Target, an expansin-like CBD domain-containing protein from Actinomycetes (possibly one domain of it): MRYTMNGIPGLNRLTVISNSRWPVKQVSIKGTNTGWLPMLRDVGMTFTTAALLEGQALSIKVVDTHDRTVTSNDVFPANWSFGQTATAPGF

Starting antibody Fv: VH: QVQLVQSGAEVKKPGSSVKVSCKASGGSFSNDMISWVRQAPGQGLEWMGGIVPILGLANYAQKFQGRVTITADESTSTAYMELSSLRSEDTAVYYCARTVTEYGGWYFDVWGQGTTVTVSS VL: QSVLTQPPSVSEAPRQRVTISCSGSSSNIGFFAVNWYQQLPGKAPKLLIYYNNKRPSGVSDRFSGSKSGTSASLAISGLQSEDEADYYCAALDIRLLGLVFGGGTQLTVL

This is the structural model for those sequences.
């Protein structure tokens, strides 16, 4: 899994490059100070949330169209910045 | 209850700068986003940018990028907006507002009283 | 010109119902929640509706919001003279990377 976080404070745009054979169905994100938040698909592999996530380690959950799930725990460290790419094990 | 109190009205000459303050009381300052919104006479509302005080991270509307600087001082619970290279079109009421950031959007739940800035030659 | 389109003015008689429209695009209203602000003459704006249709504490249930596709609507029932104000819709825009407002609608109660 490869994730790139872009945007501005309070408007996060996550690009997800999945290794699944099947399309991505759902993406959720969690900060250390939040619960799991559903992300809204913008276009293609870009997902968004308006939650404030800065200063928090971030976990990402990806579900494909065959209901296979990958959870990337704390894949972004708390000191992450916009433009950063992170990688984690795939499906 | 959170309250936002802004600095007083200002009269400025073209080409100068103005710095408006916004002091928060009655709540957490550091963890909330504070936005700046302006309104020219007889016109609508226009978002300029905001800041998350504990992170020192500011954001700016594209129109104002390069002319506006938004800062915060946690020790005084005060946010600042500085607009440089003033023109007559910058004559407006400038508001600060507490911004609630949720996964589906932003909304401004508390507003300052506004600061009138007049730019005249 | 505003990214979100509102009628410049609307008017209606006391005790009647009025609807204020807000038209956007897939990059804003079609994607993010819509909020509404009331601005009484000479006053700072006040949050009226958030997250499309929710009312803050202290806002009368005469005010209601809705959203469909890329458009939103504010409805005000039982119109009173105190409702004379400017009304603004707002939403995030994913392309402009920030908050956008409608141009505002001046409500007159005749």
């Amino acid at each position: 899994m490869r994730y790139t976080m872009n945007g501005i404070p309070g408007l996060n745009r996550l690009t997800v490059i999945s290794n699944s054979r099947w399309p991505v169905k759902q993406v959720s994100i969690k900060g250390t100070n939040t619960g799991w938040l559903p992300m809204l698909r913008d276009v293609g592999m870009t997902f968004t949330t308006a939650a404030l996530l800065e200063g928090q380690a971030l976990s990402i959950k990806v579900v494909d169209t065959h209901d296979r799930t990958v959870t990337s725990n704390d894949v972004f460290p708390a000191n992450w910045s916009f433009g950063q790419t992170a990688t984690a094990p795939g499906f | 209850q959170v309250q936002l109190v802004q600095s007083g009205a200002e009269v400025k000459k073209p080409g100068s700068s103005v710095k408006v303050s916004c002091k928060a009381s009655g709540g957490s300052f550091s963890n909330d986003m504070i936005s700046w919104v302006r309104q020219a006479p007889g016109q609508g509302l226009e978002w300029m940018g905001g800041i998350v005080p504990i992170l020192g991270l500011a954001n700016y509307a594209q129109k104002f990028q390069g002319r506006v600087t938004i800062t915060a001082d946690e020790s005084t619970s005060t946010a600042y907006m500085e607009l440089s290279s003033l023109r007559s079109e910058d004559t407006a009421v400038y508001y600060c507002a507490r911004t609630v950031t949720e996964y589906g959007g932003w909304y401004f739940d508390v507003w300052g009283q506004g600061t009138t800035v007049t730019v005249s030659s | 010109q505003s990214v979100l389109t509102q009628p410049p003015s609307v008017s209606e008689a006391p005790r009647q119902r009025v609807t204020i429209s807000c038209s956007g695009s897939s990059s804003n209203i079609g994607f993010f929640a819509v909020n509404w602000y009331q601005q009484l003459p000479g006053k700072a704006p006040k949050l009226l509706i958030y997250y499309n249709n929710k009312r803050p504490s202290g806002v009368s249930d005469r005010f209601s919001g809705s959203k469909s596709g890329t458009s939103a609507s504010l409805a005000i029932s039982g119109l009173q003279s105190e409702d004379e104000a400017d009304y603004y819709c707002a939403a995030l825009d994913i392309r402009l990377l920030g908050l956008v407002f409608g141009g505002g609608t001046q409500l007159t109660v005749l």

The site combined the target's strand residues R13, L40 to D42, T48 and T49 with loop residues I8 to L11, P38, A50 to L52, E54 and G55. Binder residues are marked heavy or light and numbered sequentially along each chain; unmarked residues are the target's. All structures and binding changes were computed, with nothing measured in the lab. Each step was made from, and compared with, the best design so far, called the reference.

The first step was heavy D32Y+V52I with light I94L. Heavy D32 had no steady contact, heavy V52 touched L52, and light I94 lay against L11, R13 and T48. In the prediction this variant looked like a better binder and became the reference. Heavy I52 reached P9 and E54 as well, light L94 traded L11 for D42, and heavy Y32 made no steady contact. Isoleucine's extra carbon may have filled space between the target loops, though no mutation was tested alone.

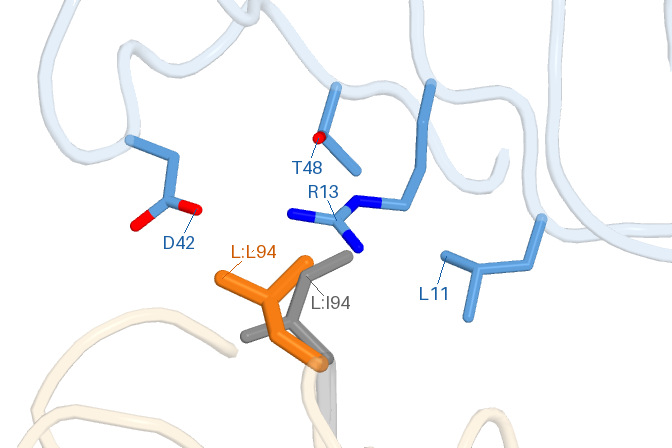
Light I94L beside L11, R13, D42 and T48, with the old side chain gray, the new one orange and target residues blue. Dashes in these pictures mark polar contacts in a single prediction; the text counts only contacts that most of the models share.

Next came heavy L57N+Y103R. Heavy L57 rested on P9 and E54, and heavy Y103 shared a backbone hydrogen bond with A50. With these in place, predicted binding was weaker. Heavy R103 kept that bond and touched P38, but heavy N57 and I52 both lost E54. Polar replacements probably covered this largely nonpolar surface less well.

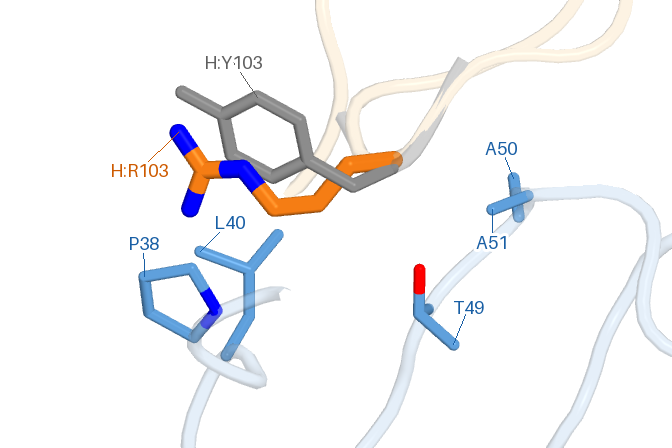
Heavy Y103R with P38, L40, T49, A50 and A51.

Step three combined heavy V100S+G104V with light F31I. Heavy V100 had no steady contact, heavy G104 grazed L40, and light F31 spanned L40, R41, D42 and T48. The model indicated improved binding, making this the reference. Heavy S100 stayed clear, light I31 kept only L40 and D42, and heavy E102 lost a backbone bond to A51. However, heavy V104 and light F32 now met L40, and light L92 and L94 met L11. Better burial of those two target leucines may have outweighed the losses.

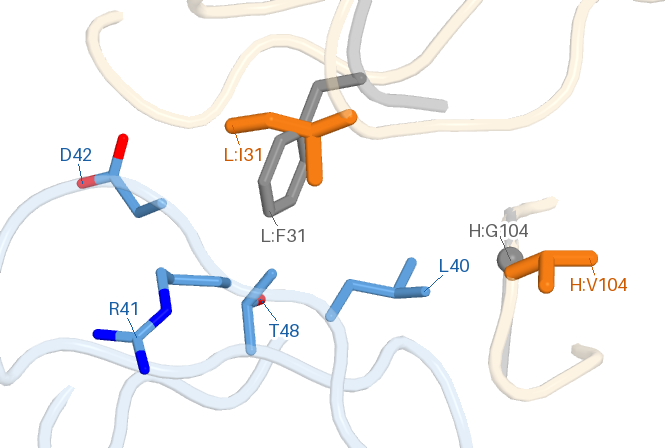
Light F31I and heavy G104V with L40, R41, D42 and T48.

Heavy T101S+Y103F with light I31F followed. Heavy T101 touched L52, heavy Y103 touched L37 and P38 while bonding to A50, and light I31 touched L40 and D42. The computed verdict was an equivalent binder, so the reference stayed. Heavy S101 added hydrogen bonds to the G10 and A50 backbones, heavy F103 kept P38 and the A50 bond, and light F31 regained R41 and T48. Light L92 and L94 left L11, perhaps cancelling the gains.

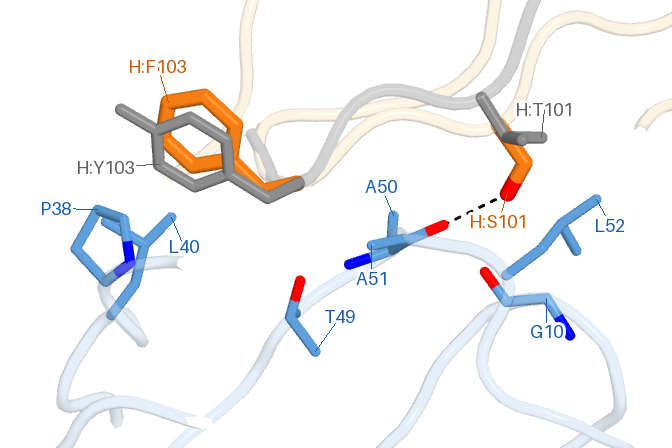
Heavy Y103F+T101S with G10, P38, L40 and T49 to L52.

Step five was heavy E102R with light D93L. Heavy E102 only brushed A50 and A51, as light D93 did L11. The predicted call was that binding went down. Heavy R102 remained just as peripheral, and light L93 had no steady contact. The contacts did not explain the decline.

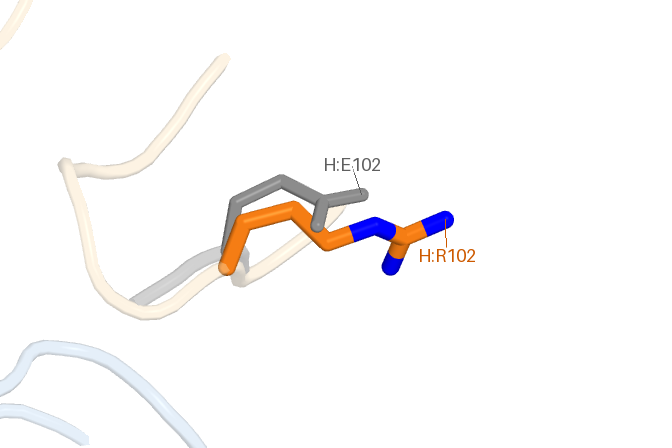
Heavy E102R, with no target residue near enough to draw.

Then came heavy N59G with light L97I. Both original residues touched I8, and heavy N59 also hydrogen-bonded to the P9 backbone. The modelled variant looked neither better nor worse and was not kept. Light I97 still met I8, heavy G59 hardly reached the target, and heavy I52 regained E54. The asparagine's bond thus seemed dispensable in this combination.

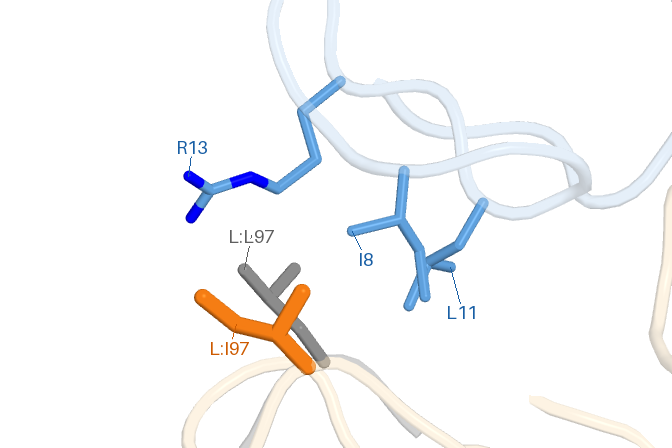
Light L97I with I8, L11 and R13.

Step seven joined heavy N59K+G105L to light L92R. Heavy N59 held I8 and P9, heavy G105 skimmed A50, and light L92 sat against L11. With these mutations, expected binding was far weaker. The complex could not be placed reliably, so new contacts were unknown. Crowding at the former glycine, or a charge beside L11, could have been responsible.

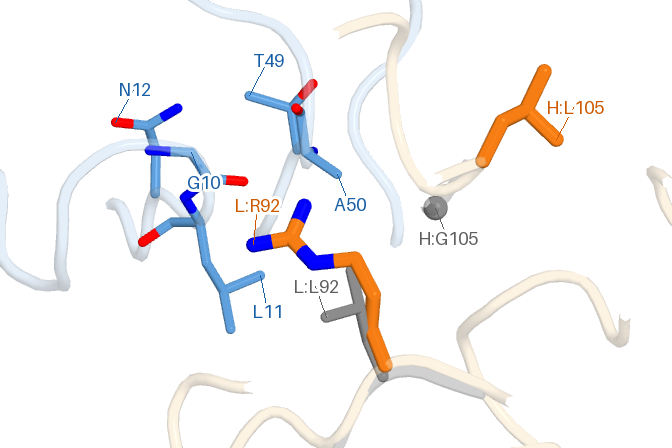
Light L92R and heavy G105L, laid onto the earlier design's pose, with G10, L11, N12, T49 and A50.

Heavy W106K with light F32V+L94F came next. Heavy W106 lay on G10 and hydrogen-bonded to its backbone, light F32 covered L11, L40 and T48, and light L94 touched L11, R13, D42 and T48. The prediction was severely impaired binding, again without a trustworthy arrangement of the complex. Removing two central aromatics plausibly cost much of the fit, though light F94 may have contributed.

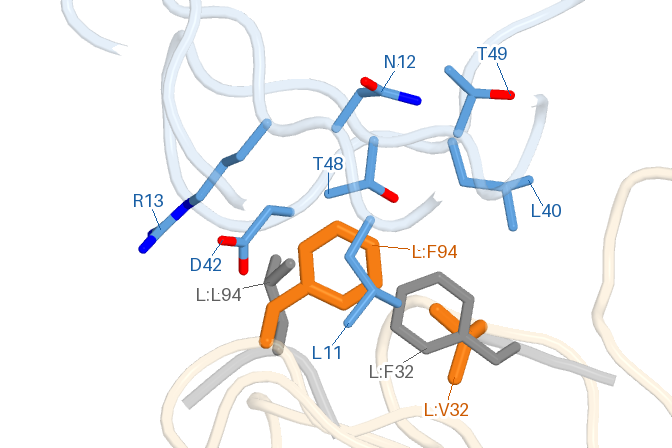
Light L94F+F32V with L11, N12, R13, L40, D42, T48 and T49.

Step nine paired heavy E102G with light L97P. Heavy E102 was at the fringe of A50 and A51, and light L97 touched I8. The computed verdict was an improved binder, which became the reference. Heavy G102 restored the backbone bond to A51, light P97 kept I8, and heavy Y103 gained L40. Glycine may have eased CDR-H3 against the target backbone, or proline may have steadied CDR-L3.

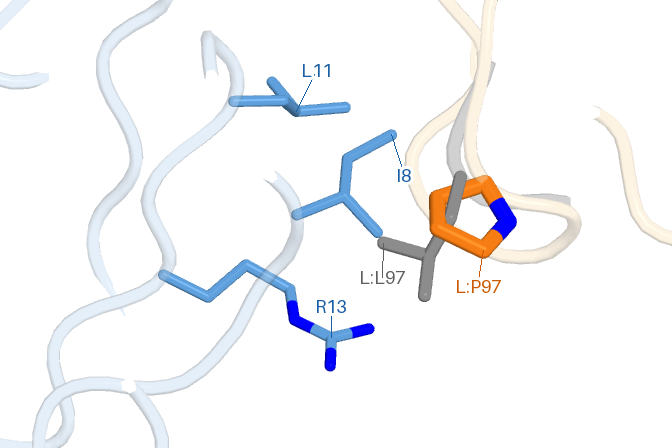
Light L97P with I8, L11 and R13.

Heavy I52W with light F32Y was tried next. Heavy I52 touched P9, L52 and E54, and light F32 covered L11, L40 and T48. Predicted binding came out flat, leaving the reference unchanged. Light Y32 kept its partners and added a hydrogen bond to T48, while heavy W52 exchanged E54 for G10. Both rings seemed to be accommodated, but heavy L55, N59 and T101 each lost a contact, possibly offsetting any benefit.

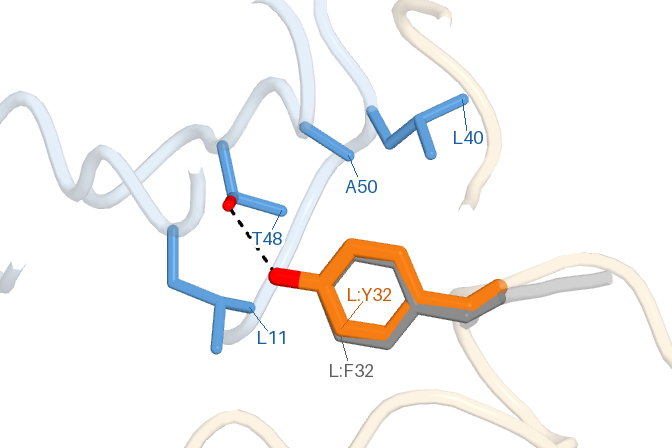
Light F32Y with L11, L40, T48 and A50.

Step eleven was heavy I52S+L57I+V104L. Heavy I52 and L57 shared P9 and E54, the former also touching L52, while heavy V104 by now only grazed L40. This looked like a worse binder in the model. Heavy I57 kept both partners and heavy L104 met L40, but heavy S52 scarcely reached even L52. Serine was probably too small and polar to bridge the target loops.

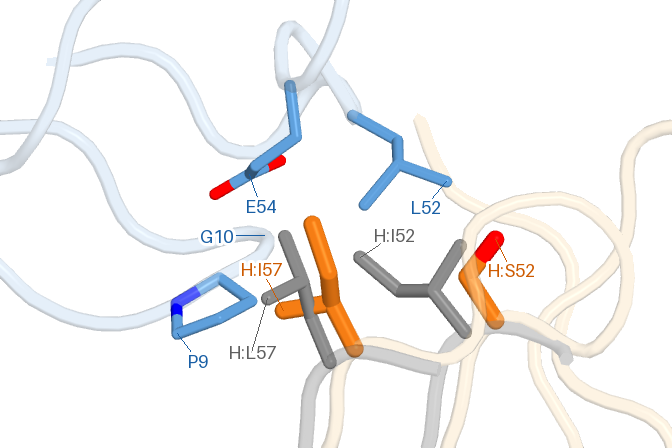
Heavy I52S+L57I with P9, G10, L52 and E54.

Heavy I52Y+T101L+Y103H followed. Heavy I52 bridged P9, L52 and E54, heavy T101 touched L52, and heavy Y103 covered P38 and L40 while bonding to A50. With all three changed, modelled binding was much weaker. Heavy Y52 retained only L52, heavy L101 made glancing contacts, and heavy H103 kept the bond but swapped L40 for L37. Since tryptophan had been tolerated at heavy 52, bulk there was an unlikely sole cause; the leucine may have fitted poorly.

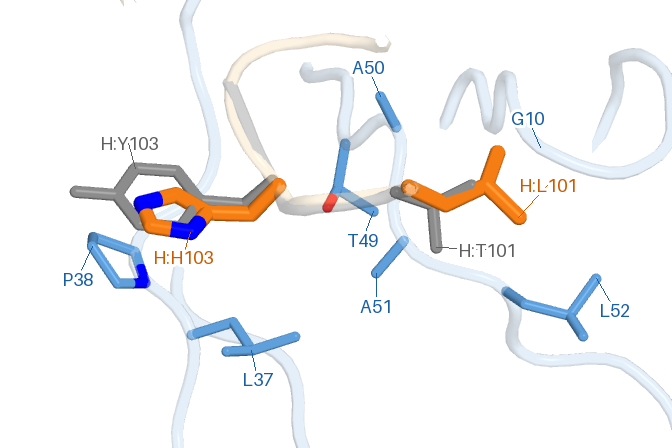
Heavy Y103H+T101L with G10, L37, P38 and T49 to L52.

Step thirteen combined heavy M33Y+Y103P with light L94A. Heavy M33 touched L52, heavy Y103 covered P38 and L40, and light L94 met L11, R13 and D42. The model pointed to greatly impaired binding. Heavy Y33 left L52, heavy P103 kept the A50 bond but packed only against L37, and light A94 had just a backbone-mediated hydrogen bond with R13. Lost nonpolar coverage across the site was the likely cost.

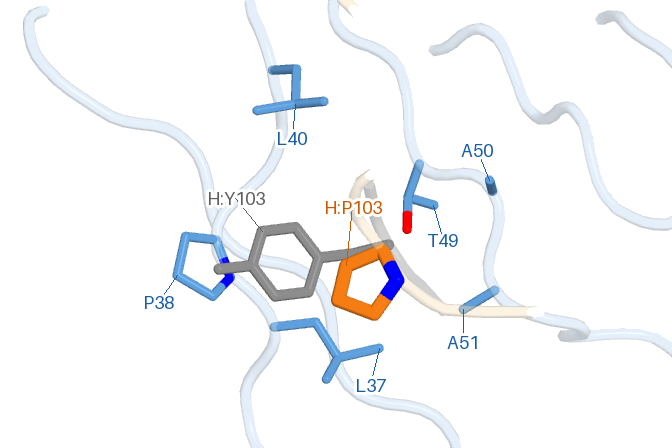
Heavy Y103P with L37, P38, L40 and T49 to A51.

Then came heavy T101I+G102R with light L94Y. Heavy T101 rested on L52, heavy G102 bonded to the A51 backbone, and light L94 touched L11, R13 and D42. The predicted verdict was a far poorer binder. Heavy I101 added G10 and A51, but heavy R102 lacked the backbone bond and light Y94 traded L11 for T48. The larger CDR-H3 side chains may have disturbed that loop's fit.

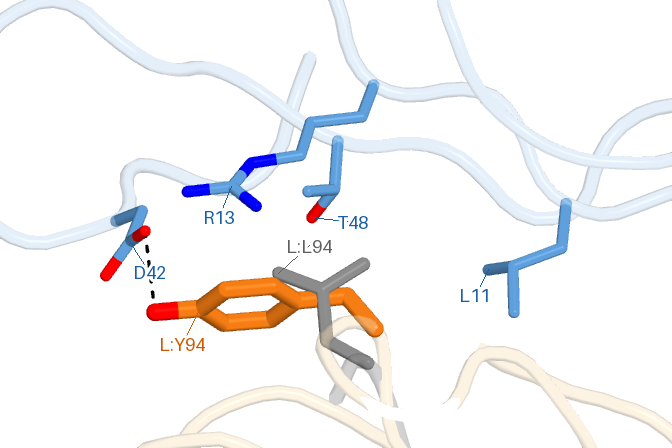
Light L94Y with L11, R13, D42 and T48.

Step fifteen was light L92R+D93S+L94V. Light L92 and L94 both packed against L11, which light D93 only brushed, and light L94 also met R13 and D42. The computed call was that binding fell sharply. Light R92 kept L11 and hydrogen-bonded to the G10 backbone, light S93 stayed marginal, and light V94 touched only D42 and T48. Heavy I52 and N59 also lost interactions with P9. Arginine at light 92 had now accompanied two large drops, suggesting that charge was unwelcome beside L11.

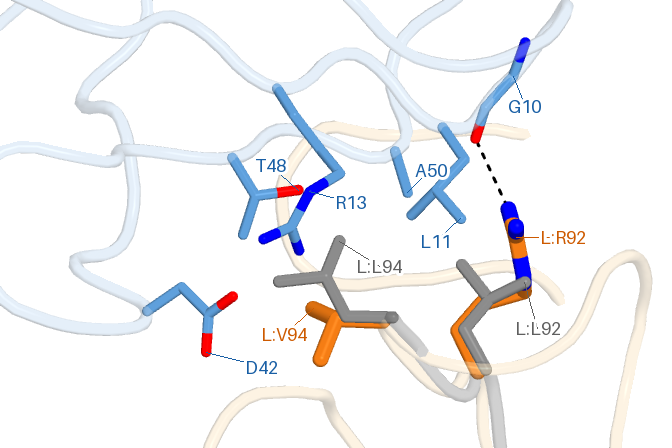
Light L94V+L92R with G10, L11, R13, D42, T48 and A50.

The best design overall came from step nine and carried heavy D32Y+V52I+V100S+E102G+G104V with light F31I+I94L+L97P. It was predicted to bind far better than the start, with a confidently modelled interface.

Final sequence: VH: QVQLVQSGAEVKKPGSSVKVSCKASGGSFSNYMISWVRQAPGQGLEWMGGIIPILGLANYAQKFQGRVTITADESTSTAYMELSSLRSEDTAVYYCARTSTGYVGWYFDVWGQGTTVTVSS VL: QSVLTQPPSVSEAPRQRVTISCSGSSSNIGIFAVNWYQQLPGKAPKLLIYYNNKRPSGVSDRFSGSKSGTSASLAISGLQSEDEADYYCAALDLRLPGLVFGGGTQLTVL

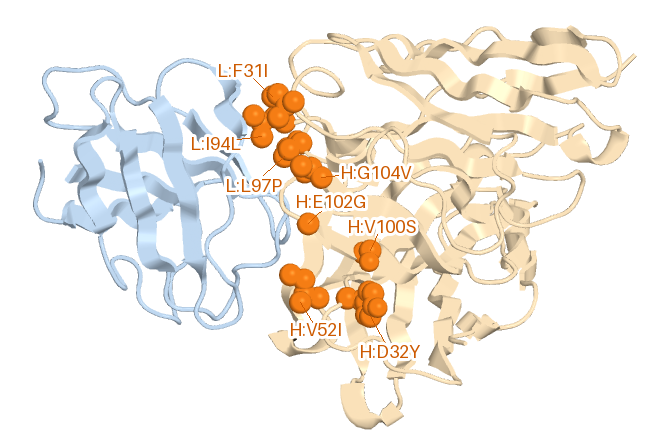
The final complex, with the target pale blue, the binder pale orange and side chains that differ from the start as orange spheres.

For this target, the predictions favored nonpolar coverage of the exposed leucines and the I8 to P9 loop. Light L92 and L94 and an aromatic at light 32 enclosed L11, with that aromatic, light I31 and heavy Y103 covering L40. Heavy M33, I52 and T101 gathered on L52, heavy L55 and L57 lined the P9 and E54 edge, and light P97 met I8. The polar anchors were hydrogen bonds to the target backbone, chiefly heavy W106 to G10, heavy G102 to A51 and heavy Y103 to A50. That segment of CDR-H3 fared best with a small residue at heavy 101, glycine at heavy 102 and tyrosine or phenylalanine at heavy 103.

The predictions disfavored arginine at light 92 or heavy 102 and 103, larger aliphatics at heavy 101 or 105, serine at heavy 52, and losing the aromatics at heavy 106 and light 32. They also disfavored replacing light L94 with alanine, valine or an aromatic. Because mutations always came in groups, these preferences remained inferences, strongest where a position recurred.